Substitutions in a minibinder against a Succinimonas YqcC family protein

The target was a YqcC family protein from Succinimonas, possibly a single domain of it.

Target sequence: MSSFKELETILSEMENELKNLGLWDVPEPATEAFKSESPFYLDTMSFNEWLHYVLIRRLRDVIAASGKLPGKVRIFPYAYEYYNEDRSRYMGLLRSIHRLDSFFERTAAAS

Starting binder sequence: NNEDKEFEISEEVIKRAIEIGIEVLEKWLASGQKKKVKKLLKRMRPFVFAKFGPKVADFVKKVAKADKSEELKKKVKELIKLLKKLLKQ

Computed backbone of the complex, before any changes:
């Protein structure tokens, strides 16, 4: 499986988990929200909005353009603590995020 | 370099997130309740956990659970003071 195909499979899994939680089909944030200088746009976006409209969108744009992937993606430790009171509900989403981190860890190691 | 830091939680990123969170909390105290501060506290908590450990992160959780407006504002003021003190160390 090519790296881009594997990545798209992981992104599709993340999308499906967000849909199952009712967190994917939400309005796109206003243009001003994307101008945040904070990590994960914490001052202007919920985490699910950031996953959908920033992370997944950007990675899919890279795949579509056959562009250069980011060198590092490591968001699982944040997600794991963010959902610490509801981990059983979010376990599918958390597993998909862990797969994403692992994909980029393997990619960095091969380089 | 910018690609490596965009999606990675480094120590510099964690400190920056806490500083921005403090600024937003201060604005919330000054201008009333235009934003839902409890959602901001939830988004901040993983950074506080990573920087200062579980005891400080548990306090953020307790602040987010305050039901009464006066109690919430008092606890947010205490949290800001604590985080600023810890950031100076």
């Amino acid at each position: 499986m090519s790296s881009f195909k594997e990545l798209e499979t992981i992104l599709s899994e993340m999308e499906n988990e967000l849909k199952n939680l009712g967190l994917w089909d939400v309005p796109e944030p206003a243009t001003e929200a994307f101008k945040s200088e904070s990590p994960f746009y914490l001052d202007t976006m919920s985490f699910n909005e950031w996953l959908h409209y920033v992370l997944i969108r950007r990675l899919r744009d890279v795949i579509a353009a056959s562009g250069k992937l980011p060198g590092k993606v490591r968001i699982f430790p944040y997600a794991y603590e963010y959902y610490n009171e509801d981990r059983s509900r979010y376990m599918g989403l958390l597993r998909s995020i862990h797969r994403l981190d692992s994909f980029f860890e393997r990619t960095a190691a091969a380089s | 370099n910018n690609e490596d830091k965009e999606f990675e939680i480094s120590e510099e990123v964690i400190k920056r997130a806490i500083e921005i969170g403090i600024e937003v909390l201060e604005k919330w105290l000054a201008s009333g309740q235009k934003k839902k501060v409890k959602k901001l506290l939830k988004r901040m908590r993983p950074f506080v956990f990573a920087k200062f450990g579980p005891k400080v992160a548990d306090f953020v959780k307790k602040v987010a659970k305050a039901d009464k407006s006066e109690e919430l504002k008092k606890k947010v003021k205490e949290l800001i003071k604590l985080l600023k003190k810890l950031l100076k160390q």

All structures and outcomes here were computed predictions, not laboratory measurements.

Variant 1. In terms of predicted binding, I9L+I20E made the binder superior to the starting design. In the binder's first loop, Leu9 kept the contacts of Ile9 with target Phe40 and Tyr78 and also reached Pro77. On helix 2, Glu20 hydrogen-bonded to target Ser38, where isoleucine had only rested against it. Better nonpolar packing and a polar partner for the serine were both plausible gains, though neither was tested alone. This variant became the current lead.

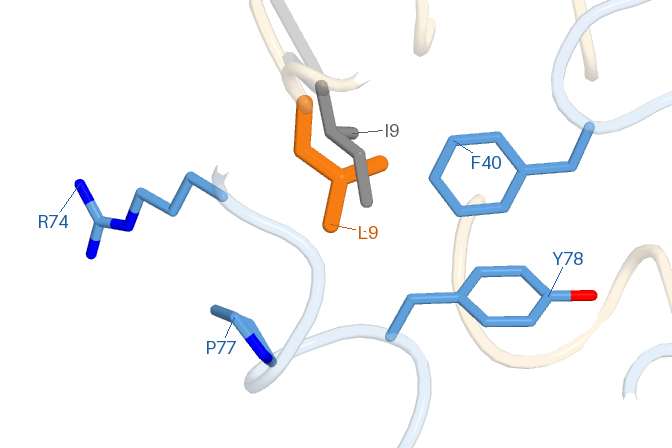
I9L near target Phe40, Arg74, Pro77 and Tyr78, with the old side chain gray, the new one orange and the target's residues blue. Each close-up shows one of several predicted models, with close polar atoms joined by dashes; some don't hold up in repeat predictions, and the text doesn't count them.

Variant 2. Computed binding after R16Q+F47M was essentially unchanged from the current lead. Binder Gln16 lay against target Pro39, as arginine had. On binder helix 3, Met47 retained only Tyr78 of the target patch that phenylalanine had covered, losing Pro39, Phe40 and Leu42. New backbone hydrogen bonds from the binder's first loop to target Lys72 and Arg74 may have offset this and other losses. The pair was not kept.

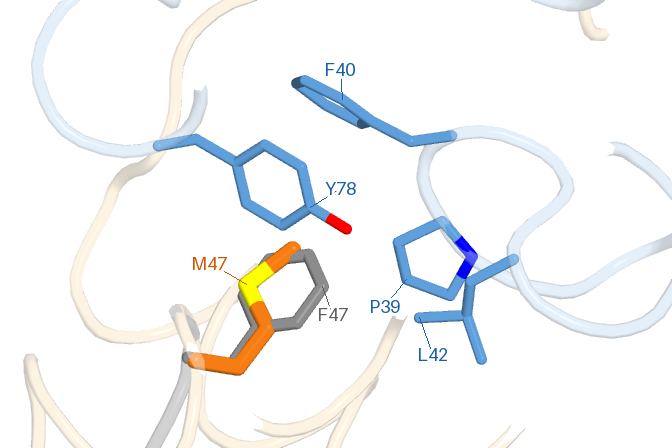
F47M near target Pro39, Phe40, Leu42 and Tyr78.

Variant 3. With P46M+K61L, the binder was predicted to bind far less avidly than the current lead, and no reliable complex emerged. Binder Pro46, on helix 3, had nestled against target Tyr78, Glu81 and Tyr82, while Lys61, on helix 4, had touched target Glu85. Methionine may have been too long for the proline's place, and leucine offered the glutamate no polar partner. Either could have been responsible, and both were discarded.

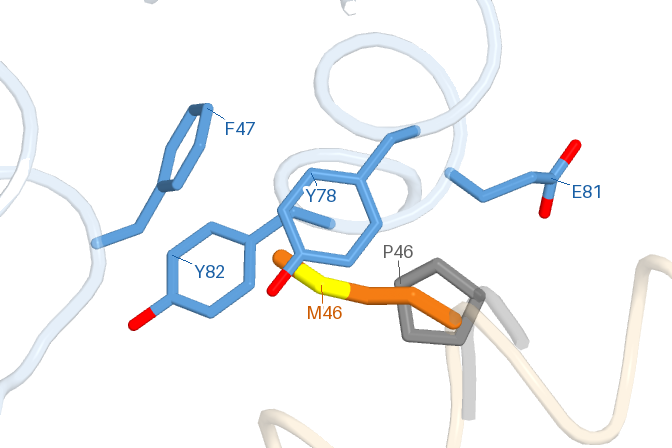
P46M near target Phe47, Tyr78, Glu81 and Tyr82.

Variant 4. Once E3K was made, the binder was expected to grip the target about as tightly as the current lead did. Neither glutamate nor lysine at this helix 1 position made a lasting target contact, which probably explained why reversing the charge mattered so little. The salt bridge from binder Glu6 to target Arg58 disappeared, while binder Leu9 gained a backbone hydrogen bond to target Arg74. The lead stayed as it was.

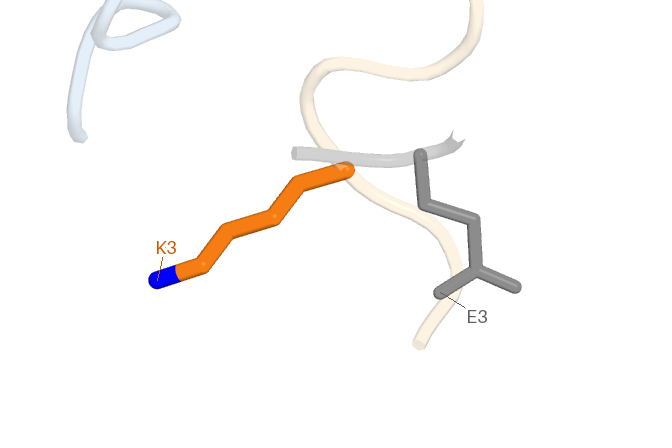
E3K, with the old binder laid onto the new pose and no target residue close enough to be drawn.

Variant 5. The F7E+A17E+L40D+R45Y variant was a far weaker binder than the current lead in the prediction, with no credible docked arrangement. Binder Phe7 had packed against target Trp50, Leu55, Arg58, Pro70 and Val73, binder Ala17 against target Pro39, and binder Leu40 against target Leu42. Placing carboxylates on these largely nonpolar surfaces was probably costly. Tyrosine also could not reproduce the salt bridge from binder Arg45 to target Glu81. The damage could not be apportioned, and the set was dropped.

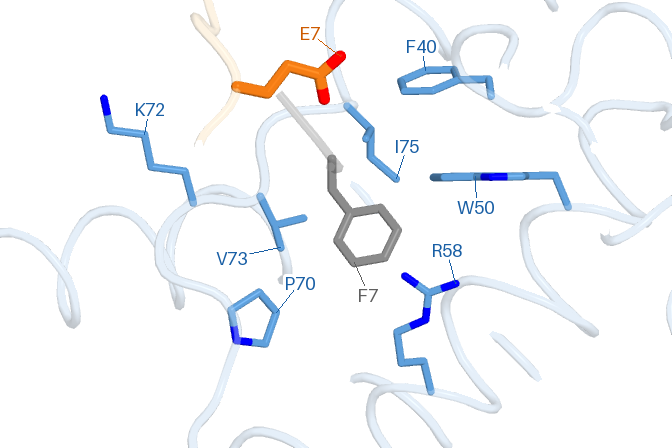
F7E, with the variant laid onto the earlier design's pose, near target Phe40, Trp50, Arg58, Pro70 and Val73.

Variant 6. For predicted binding, K61Q made the binder superior to the current lead. Lysine on binder helix 4 had simply lain against target Glu85. Glutamine kept that contact and hydrogen-bonded to both Asn84 and Glu85, while binder Lys42 gained a hydrogen bond to the backbone of target Tyr82. An amide can both donate and accept hydrogen bonds, which apparently suited this polar target loop. K61Q was carried forward.

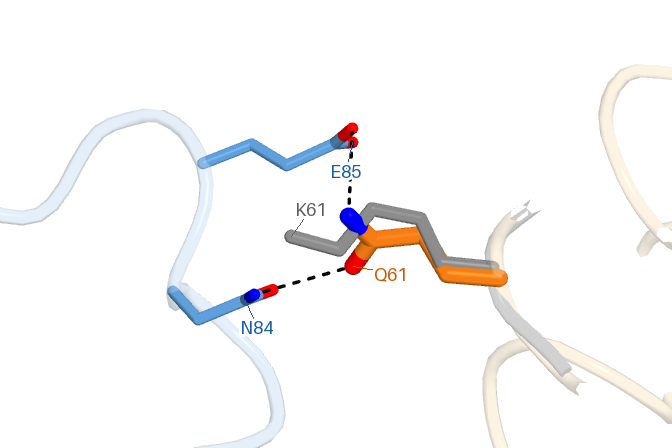
K61Q beside target Asn84 and Glu85.

Variant 7. Modelled binding after F7I was about the same as for the current lead. Binder Ile7 still touched target Trp50 and Val73 and kept the backbone hydrogen bond to Arg74, but no longer reached Leu55, Arg58 or Pro70. A smaller hydrophobic side chain thus seemed sufficient at this loop position. Phenylalanine was retained.

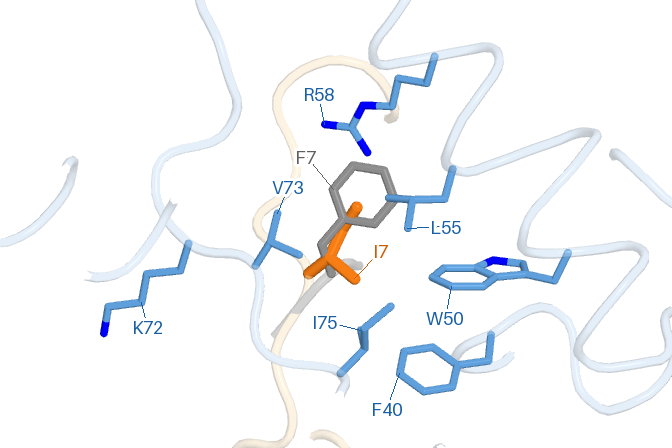
F7I near target Phe40, Trp50, Leu55, Arg58 and Val73.

Variant 8. With E3K+R43N+A50L+V56T, the binder was predicted to bind more avidly than the current lead. On binder helix 3, Asn43 preserved arginine's hydrogen bonds to the backbone of target Leu42 and Met45 with a shorter, less flexible side chain. Binder Leu50 reached target Pro77, with which alanine had made no stable contact. Binder Lys3 only grazed target Arg58, and Thr56 stayed off the interface. The helix 3 substitutions were therefore the likelier contributors, although neither was isolated. All four entered the new lead.

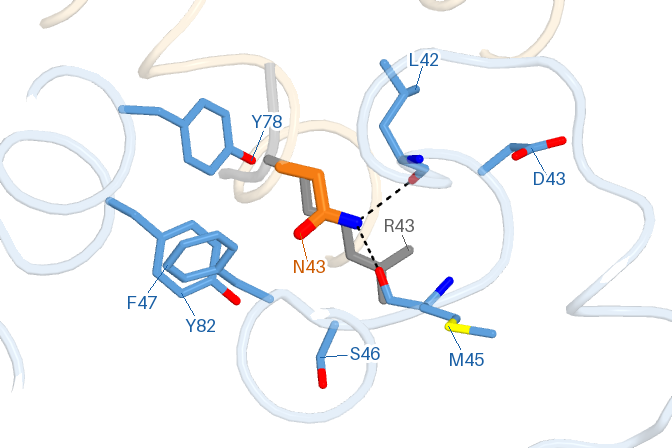
R43N near target Leu42, Asp43, Met45, Ser46, Tyr78 and Tyr82.

Variant 9. Once L50P+K65D was introduced, the binder was expected to hold the target more loosely than the current lead did. Binder Pro50 lost leucine's contact with target Pro77, and proline may also have strained helix 3. On binder helix 4, Lys65 had formed a salt bridge with target Glu85, whereas aspartate put like charges side by side. Both changes looked unfavorable, and neither was kept.

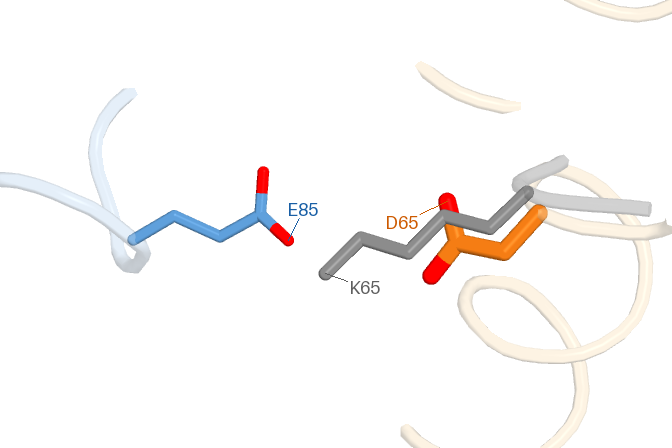
K65D beside target Glu85.

Variant 10. The F7V+N43D variant was computed to be a much weaker binder than the current lead. Binder Val7 kept the same reduced contacts as the tolerated isoleucine of variant 7, which cast more suspicion on position 43. There, aspartate gained a hydrogen bond to target Tyr82 but lost those to the backbone of Leu42 and Met45. Unlike asparagine or arginine, a carboxylate cannot donate to backbone carbonyls. That was a likely cause, though valine could have contributed. The pair was rejected.

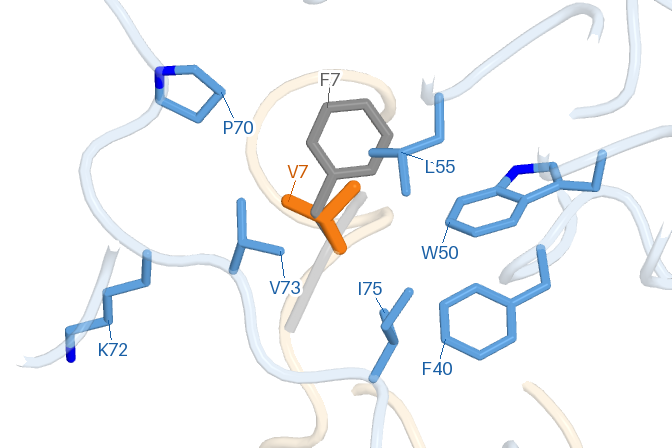
F7V near target Phe40, Trp50, Leu55, Pro70 and Val73.

Variant 11. In terms of modelled binding, F7L+L50F left the binder on par with the current lead. Binder Leu7 kept phenylalanine's target contacts except Arg58. Binder Phe50 extended beyond target Pro77 to Tyr78 and Glu81, while Asp4 replaced Glu6 as the binder's salt-bridge partner for target Arg58. Both substituted positions seemed to accept another hydrophobic shape, although a gain could have masked a loss. The lead was unchanged.

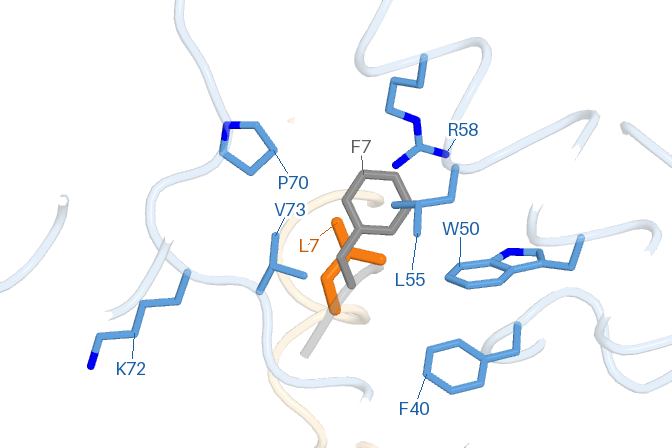
F7L near target Phe40, Trp50, Leu55, Arg58, Pro70 and Val73.

Variant 12. Predicted binding after R16V+L40W+R45Q+P46W was sharply reduced from the current lead, and no dependable pose was found. Binder Arg16 had touched target Pro39, and binder Leu40 target Leu42. Tryptophans at positions 40 and 46 may have crowded the interface, while Gln45 lacked the charge for a salt bridge with target Glu81. As in variant 3, a larger residue replacing binder Pro46 accompanied a collapse, but again not alone. Nothing was carried forward.

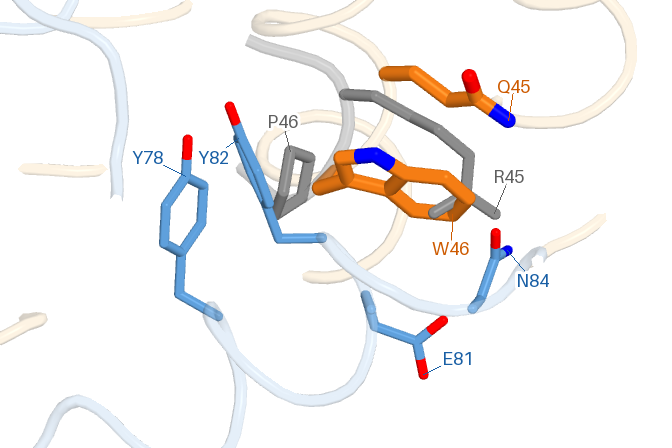
P46W and R45Q near target Tyr78, Glu81, Tyr82 and Asn84.

Variant 13. With E6D, the binder was predicted to bind much as the current lead did. Glutamate on binder helix 1 had formed a salt bridge with target Arg58, which the shorter aspartate scarcely reached. That ion pair apparently contributed little, in keeping with its harmless disappearance in variants 2 and 4. Glu6 stayed.

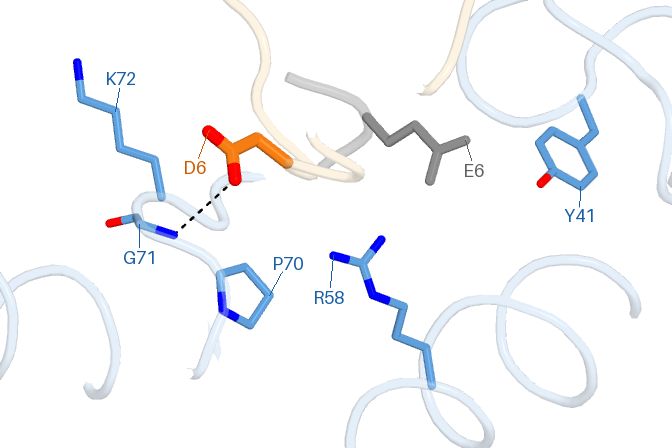
E6D near target Tyr41, Arg58, Pro70, Gly71 and Lys72.

Variant 14. Once W28K was made, the binder's expected grip was about as tight as that of the current lead. Tryptophan on binder helix 2 had rested against target Asp43. Lysine only brushed it and formed no salt bridge despite the opposite charge. The ring's contact therefore appeared dispensable, but the substitution brought no advantage and was not adopted.

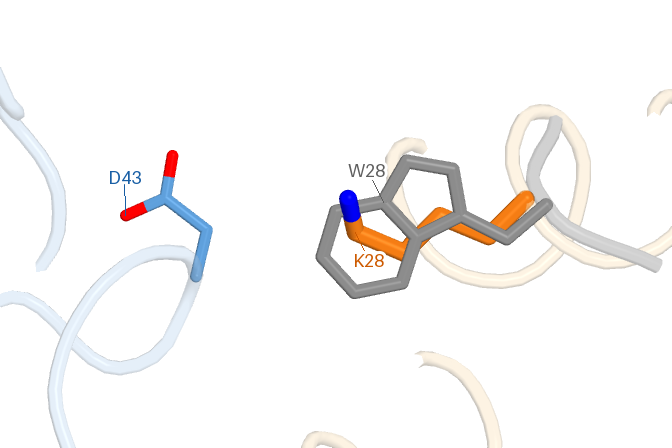
W28K beside target Asp43.

Variant 15. The E6Q+R16Q variant was about equal to the current lead in computed binding. Binder Gln6 gave up the salt bridge to target Arg58 and lay against Tyr41 instead. Binder Gln16 kept its contact with target Pro39 and added a hydrogen bond to the backbone of Glu37, while binder Leu50 slipped off target Pro77. Neither original charge seemed essential, but the lead remained as it was.

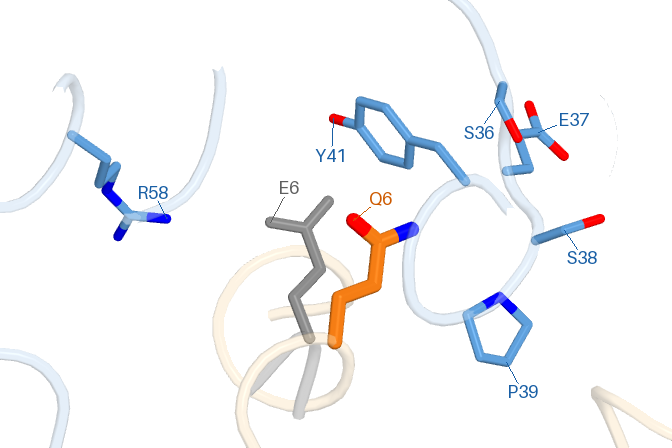
E6Q near target Glu37, Ser38, Pro39, Tyr41 and Arg58.

Variant 16. For predicted binding, G21A+L40V put the binder level with the current lead. Ala21 on binder helix 2 hardly touched target Leu42, just like the glycine before it. On helix 3, Val40 only skimmed target Leu42 and Asp43, where leucine had packed against Leu42. Modest nonpolar changes seemed tolerable here, and the lead was retained.

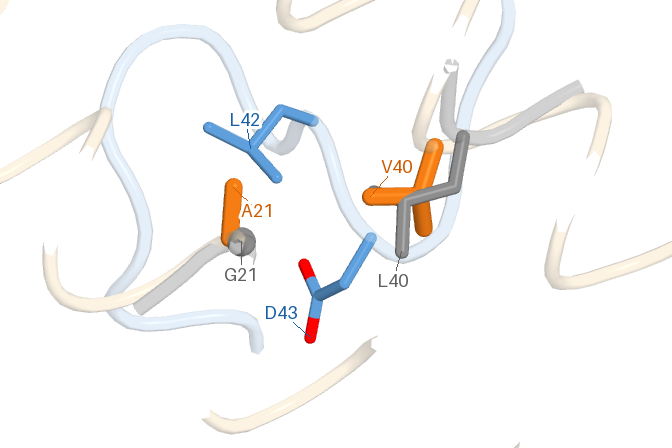
L40V and G21A near target Leu42 and Asp43.

Variant 17. Modelled binding after V24I was essentially that of the current lead. On binder helix 2, isoleucine rested against target Asp43 as valine had. The extra carbon found no new partner, and a charged aspartate presumably offered little reward for more hydrophobic bulk. Val24 was kept.

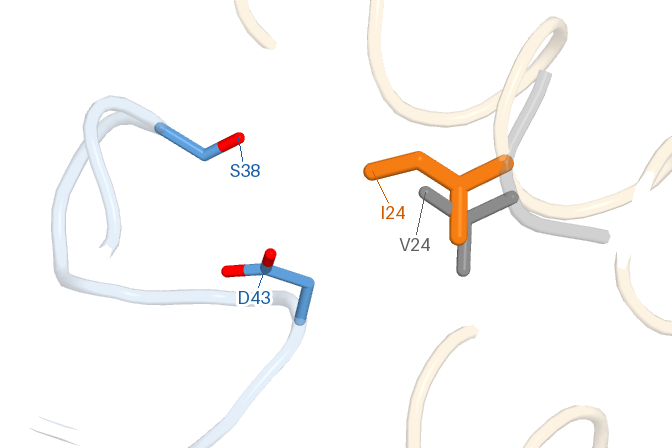
V24I near target Ser38 and Asp43.

Variant 18. With G21L+N43P+F49I+L50Y, the binder was predicted to bind far less avidly than the current lead. Binder Pro43 lost the hydrogen bonds to the backbone of target Leu42 and Met45, echoing variant 10, and may have distorted helix 3. Binder Leu21 made no stable target contact, and its bulk may have shifted helix 2: Val24 and Trp28 left target Asp43, while Glu20 came close to that like charge. Binder Ile49 still touched target Glu81, and Tyr50 hydrogen-bonded to the backbone of target Pro77. No single culprit was established, and the set was discarded.

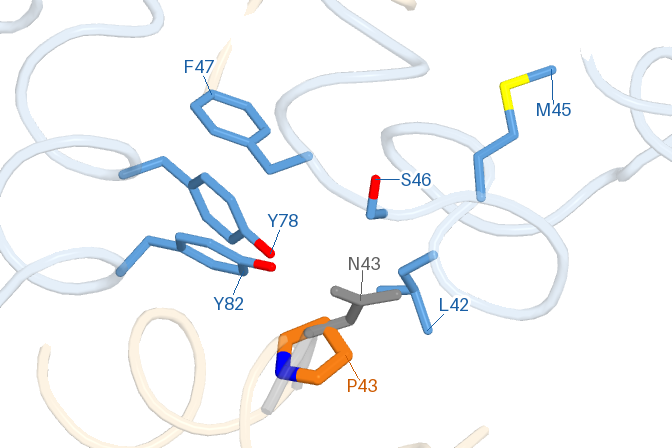
N43P near target Leu42, Met45, Ser46, Phe47, Tyr78 and Tyr82.

The best design overall was variant 8, carrying E3K+I9L+I20E+R43N+A50L+V56T+K61Q. Its interface was modelled with confidence, and its predicted binding was far better than that of the starting design.

Final binder sequence: NNKDKEFELSEEVIKRAIEEGIEVLEKWLASGQKKKVKKLLKNMRPFVFLKFGPKTADFVQKVAKADKSEELKKKVKELIKLLKKLLKQ

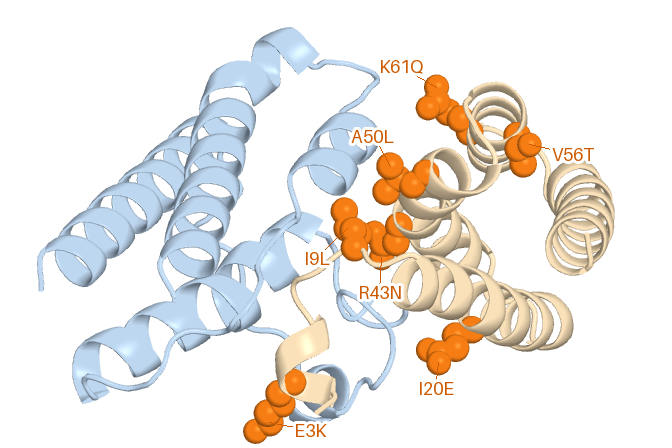
The whole final complex, with the target pale blue, the binder pale orange and side chains that differ from the start as orange spheres.

Against this target, the predictions favored a hydrophobic center supported by well-placed polar groups. Binder position 7 suited phenylalanine, isoleucine or leucine against target Trp50 and Val73. Binder Leu9 and Phe47 covered target Phe40 and Tyr78, with methionine tolerated at 47, and leucine or phenylalanine at binder position 50 reached target Pro77. Compact binder Pro46 was best left in place against target Tyr78, Glu81 and Tyr82.

Among polar contacts, the predictions favored a hydrogen-bond donor such as asparagine at binder position 43, facing the backbone of target Leu42 and Met45. Glutamine at binder position 61, facing target Asn84 and Glu85, was the only gain isolated by a single substitution. The best design also paired binder Glu20 with target Ser38, Arg45 with target Glu81, and Lys65 with target Glu85. Binder positions 3, 6, 16, 24 and 28 tolerated change without clear benefit.

The features to avoid all came from combined substitutions, so each remained an inference. The predictions disfavored acidic binder residues on the target's nonpolar patches, at position 43 or at position 65 beside target Glu85. They also disfavored new prolines in helix 3, large side chains at positions 21, 40 and 46, and loss of the positive charge at position 45.